Reshaping a minibinder for an acidic surface of mannuronate C5 epimerase 6

A surface rich in aspartate and glutamate is awkward to bind, because its carboxylates are well solvated and a partner must repay any water it displaces. Poly(beta-D-mannuronate) C5 epimerase 6, from the Azotobacter group, posed this problem on a patch of short strands and loops, where acids were mixed with leucines and tyrosines. All structures and binding outcomes described here came from computation, not from measurement.

Target sequence: ADPGVEGTPVVGSDLDDELHGTLGSEQILGGGGADQLYGYAGNDLLDGGAGRDKLSGGEGADTFRFALREDSHRSPLGTFGDRILDFDPSQDRIDVSALGFSGLGNGYAGSLAVSVSDDGTRTYLKSYEADAQGLSFEVALEGDHAAALSADNIVFAATDAAAAGELGVIGASGQPDDPTV

Starting binder, 75 residues: SSRRERALARLRDLQEEWQRSGDSGRVRLAPGTMEALGQRWLATGRAEAALRRLADKMDDPDLRRRFMEALRELA

Each step swapped binder residues in the working design, the best one so far, and was judged against it. The starting binder could not be placed reliably on the target, so its contacts were unknown.

Step 1 made R28K/R53V, in the binder's strand and third helix. The variant was predicted to bind more weakly. It too lacked a dependable placement, leaving no contacts to explain the result.

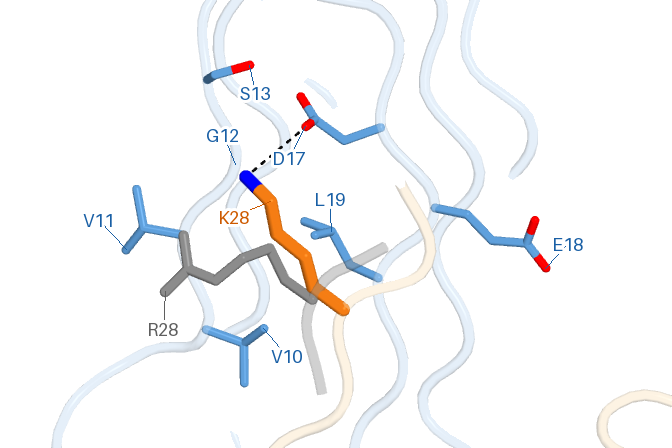
R28K near target V11, D17, E18 and L19, with the old side chain gray, the new one orange and target residues blue. Only one of the repeated predictions is pictured each time, with dashes for its possible hydrogen bonds; a bond that most other predictions lack is treated as absent in the text.

Step 2 tried R28K/L54D/K57L, which also exchanged a nonpolar residue for a charged one, and the reverse, on the third helix. Predicted affinity decreased. The binding mode remained unresolved, and no single swap could be blamed.

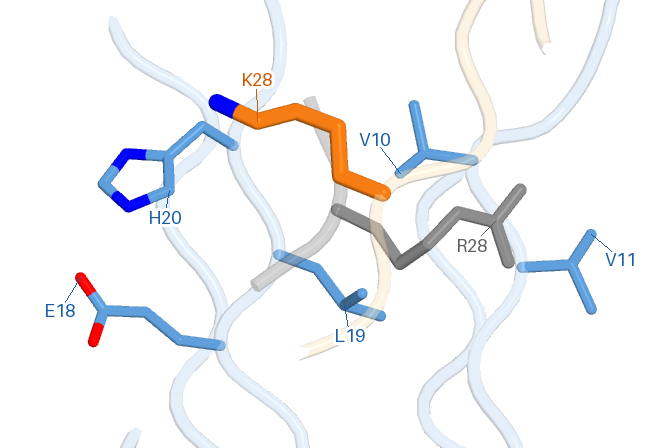
R28K with target V10, V11, E18, L19 and H20.

In step 3, L37I/L54V replaced leucines in the second and third helices. This was expected to reduce affinity. Beta-branched residues suit helices less well than leucine, which may have mattered, but no trustworthy complex emerged.

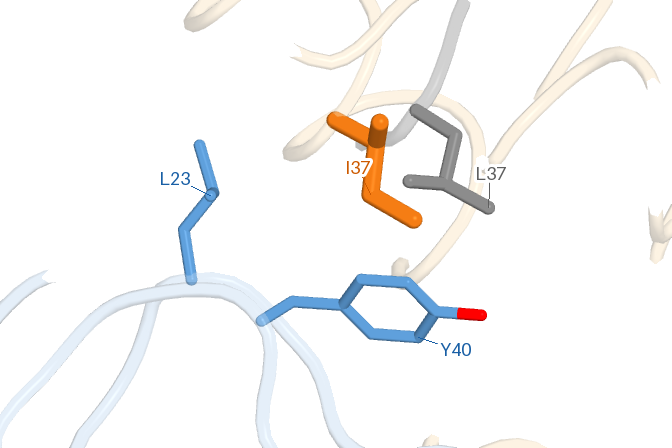
L37I with target L23 and Y40.

Step 4 combined L29E in the strand with A36G/R53M in the second and third helices. Weaker binding was predicted, again with the placement too uncertain to suggest why.

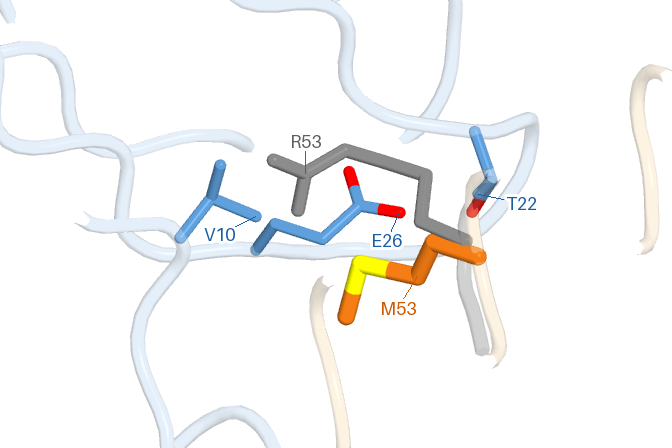
R53M near target V10, T22 and E26, with the old binder laid onto the new pose.

Step 5 made R28N alone, putting a short neutral amide in place of the strand's long cation. Predicted affinity fell. Losing positive charge against an acidic target was a plausible cause, though the model was too unsure to confirm it.

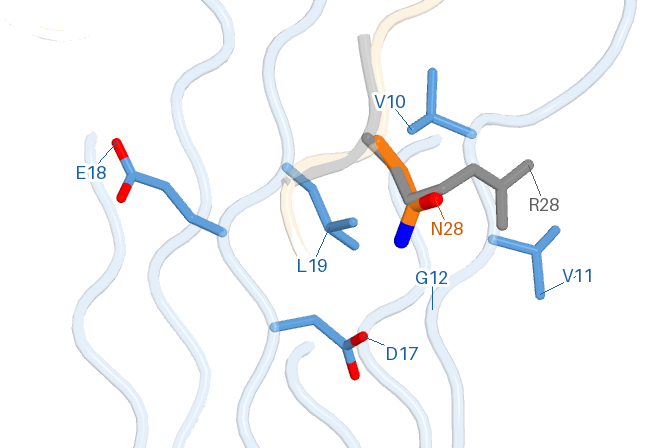
R28N with target V11, G12, D17, E18 and L19.

Step 6 put a small hydroxyl at the same position with R28S. This binder was also predicted to bind more weakly, and it found no definite position on the target.

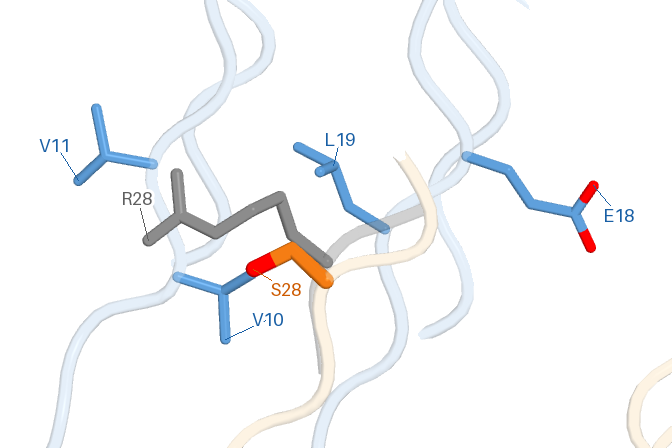
R28S with target V10, V11, E18 and L19.

Step 7, L29V/A30Y/L37D, altered the strand, the loop after it and the second helix. The set was expected to reduce affinity, for reasons the unsettled model could not show.

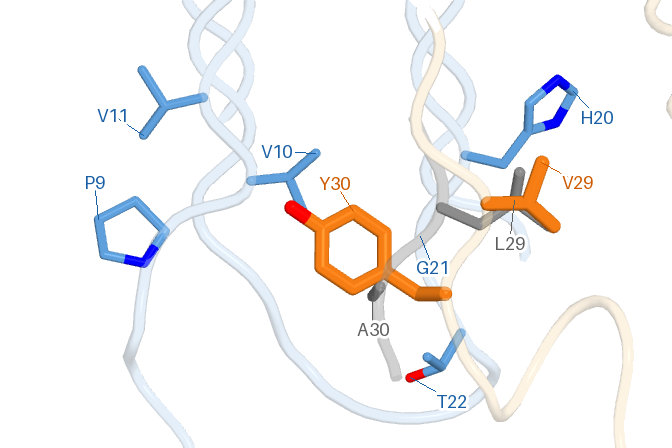
A30Y and L29V near target V10, H20, G21 and T22.

Step 8 made A30V/R40F/L54T, spanning that loop and the second and third helices. Predicted affinity decreased. With no credible interface, the effects of the swaps could not be separated.

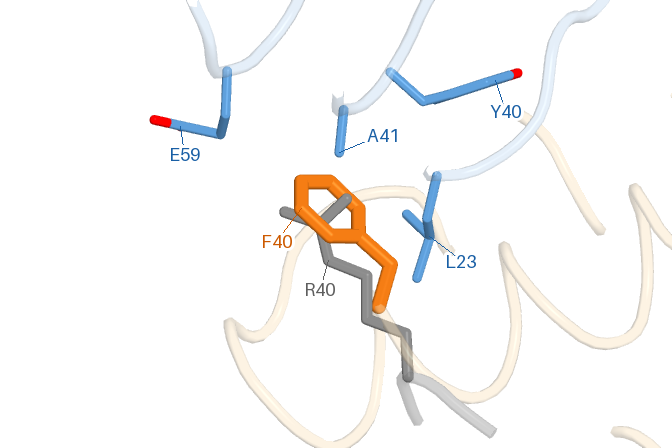
R40F with target L23, Y40, A41 and E59.

Step 9 introduced A50P/F67S in the third and fourth helices, where the old residues had no known partners. The variant was predicted to bind more tightly and became the working design. It also had a well-defined position on the target, with binder P50 resting against target Y40 and binder S67 making no lasting contact. A proline ring can sit well against an aromatic ring, but removing the phenylalanine might have adjusted the binder's fold, so the credit stayed with the pair.

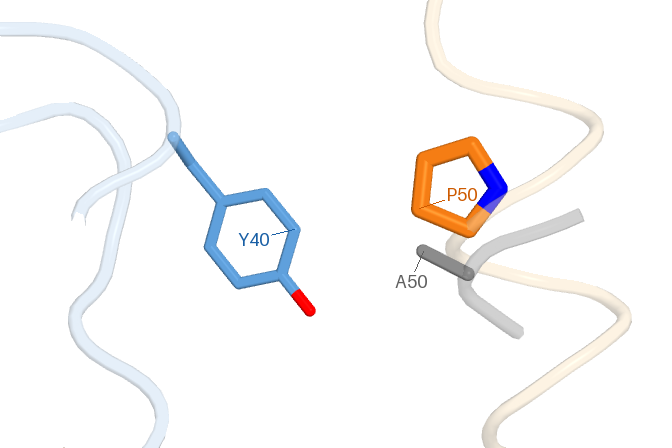
A50P with target Y40.

Step 10 made R28W/R40K/L54E. Binder R28 had hydrogen-bonded to the backbone of target V11, touched L19, and paired its own backbone with E18 and H20. Binder R40 had touched target L23 and formed a salt bridge with E59, while binder L54 had leaned on target H20. Predicted affinity dropped sharply, and the defined binding mode disappeared. Disturbing several anchors together, including putting a carboxylate at a nonpolar contact, was probably too much.

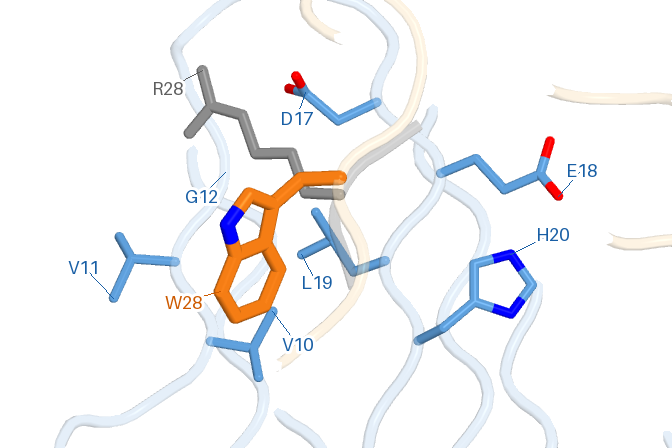
R28W near target V11, D17, E18, L19 and H20, with the variant laid onto the earlier design's pose.

Step 11 was A36P, at a second-helix alanine that had touched target L23. The swap was expected to reduce affinity greatly. The binder could no longer be placed with confidence, perhaps because proline, lacking an amide hydrogen, distorted a helix that met the target.

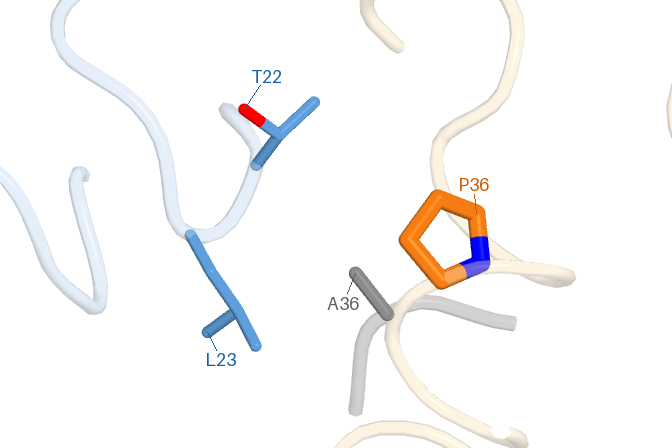
A36P with target T22 and L23.

Step 12 made R40W, replacing the binder arginine that lay against target L23 and bridged to E59. This variant was predicted to bind much more tightly and was carried forward. The tryptophan gave up the salt bridge but contacted target L23, Y40, A41 and E59. Its broad indole probably covered this partly nonpolar patch better than a flexible arginine. Phenylalanine there had accompanied a predicted loss in step 8, but alongside other swaps and before the binder had a settled position.

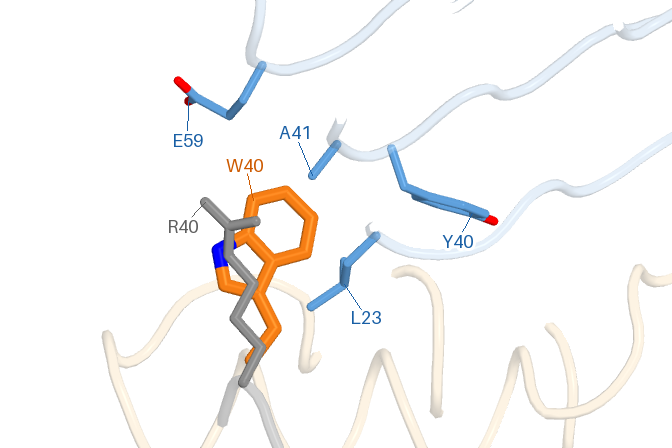
R40W with target L23, Y40, A41 and E59.

Step 13 tried R26Y/R28Q. Binder R26, in the loop before the strand, had touched target L15 and D17 and paired its backbone with E18. Binder R28, in addition to its earlier contacts, had by now touched target G12 and formed a salt bridge with D17. Far weaker binding was predicted. The backbone pairing survived, but Y26 touched target D17 and E18 without reaching L15. Q28 lost target V11 and G12, and its salt bridge to D17 became a hydrogen bond. Strand pairing alone seemed insufficient, and the reach and charge of one or both arginines probably mattered.

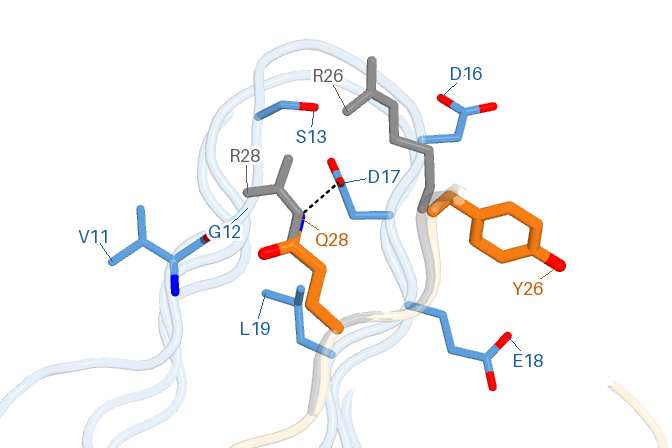
R28Q and R26Y near target V11, G12, D16, D17, E18 and L19.

Step 14 tested L37I by itself, at the binder leucine that lay against target Y40. Predicted affinity decreased steeply, and the model lost its reliable placement. Since the isomers are similarly hydrophobic, shape was the likely cause: branching next to the backbone may have strained the helix or spoiled the fit. That would also be consistent with step 3.

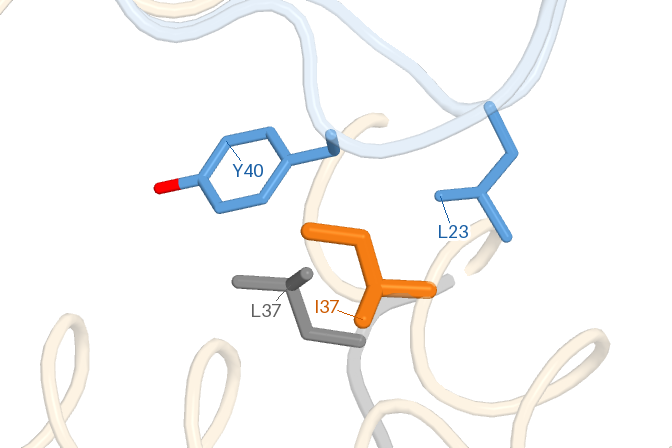
L37I beside target L23 and Y40.

Step 15 made the loop swaps R46K/A47G/D59K. Binder R46 had formed a salt bridge with target E59, whereas binder A47 and D59 had no persistent target contacts. The set was expected to enhance affinity and became the working design. K46 kept the bridge and also lay against target E59, G47 and K59 stayed out of steady contact, and the unchanged binder K57 now touched target E18. A more positive binder or a more accommodating loop could have helped, but no swap was isolated.

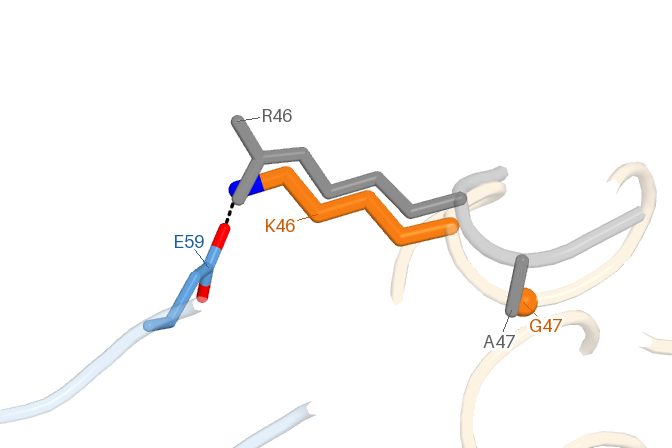
R46K and A47G with target E59.

Step 16 made S24A, at a binder loop serine with no regular partner on the target. Predicted affinity was essentially unchanged, so the serine stayed. The alanine found no partner either. Elsewhere, the salt bridge from binder R28 to target D17 dropped out, suggesting that this bridge alone was not decisive.

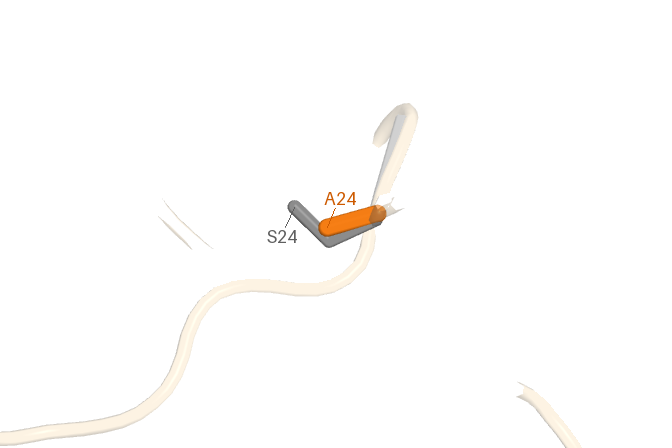
S24A, with no target residue close enough to be drawn.

The best design overall was that of step 15, carrying R40W/R46K/A47G/A50P/D59K/F67S. It had a confidently modelled interface and was predicted to bind far more tightly than the start.

Final binder: SSRRERALARLRDLQEEWQRSGDSGRVRLAPGTMEALGQWWLATGKGEAPLRRLADKMKDPDLRRRSMEALRELA

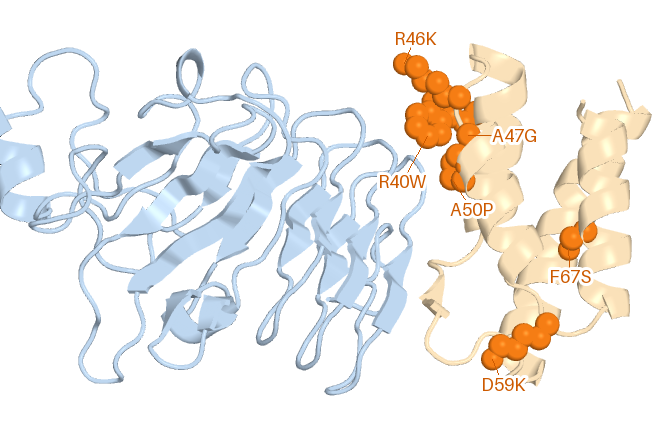
The final complex, with the target pale blue, the binder pale orange and side chains that differ from the start as orange spheres.

The predictions favored a binder that paired its backbone with the target's strand, through binder R26, R28 and A30 against target E18 and H20. Long cationic side chains suited this region, with binder R26 reaching target L15, D16 and D17, and binder R28 reaching V11, D17 and L19. Binder V27 lay against target E18, binder L29 and L54 supplied nonpolar contact with H20, and binder T33 hydrogen-bonded to the backbone of G21.

Around target L23, Y40 and A41, the models preferred close-fitting nonpolar groups: tryptophan at binder position 40, leucine at 37 and, less certainly, proline at 50. Binder lysines 46 and 57 formed salt bridges with target E59 and E18, respectively. The predictions argued against proline at binder position 36, isoleucine at 37 and replacing R28, and, on evidence from combined swaps only, against replacing R26 or L54. Overall, they favored positive charge facing the acids, but a large aromatic ring over a salt bridge where nonpolar surface could be covered.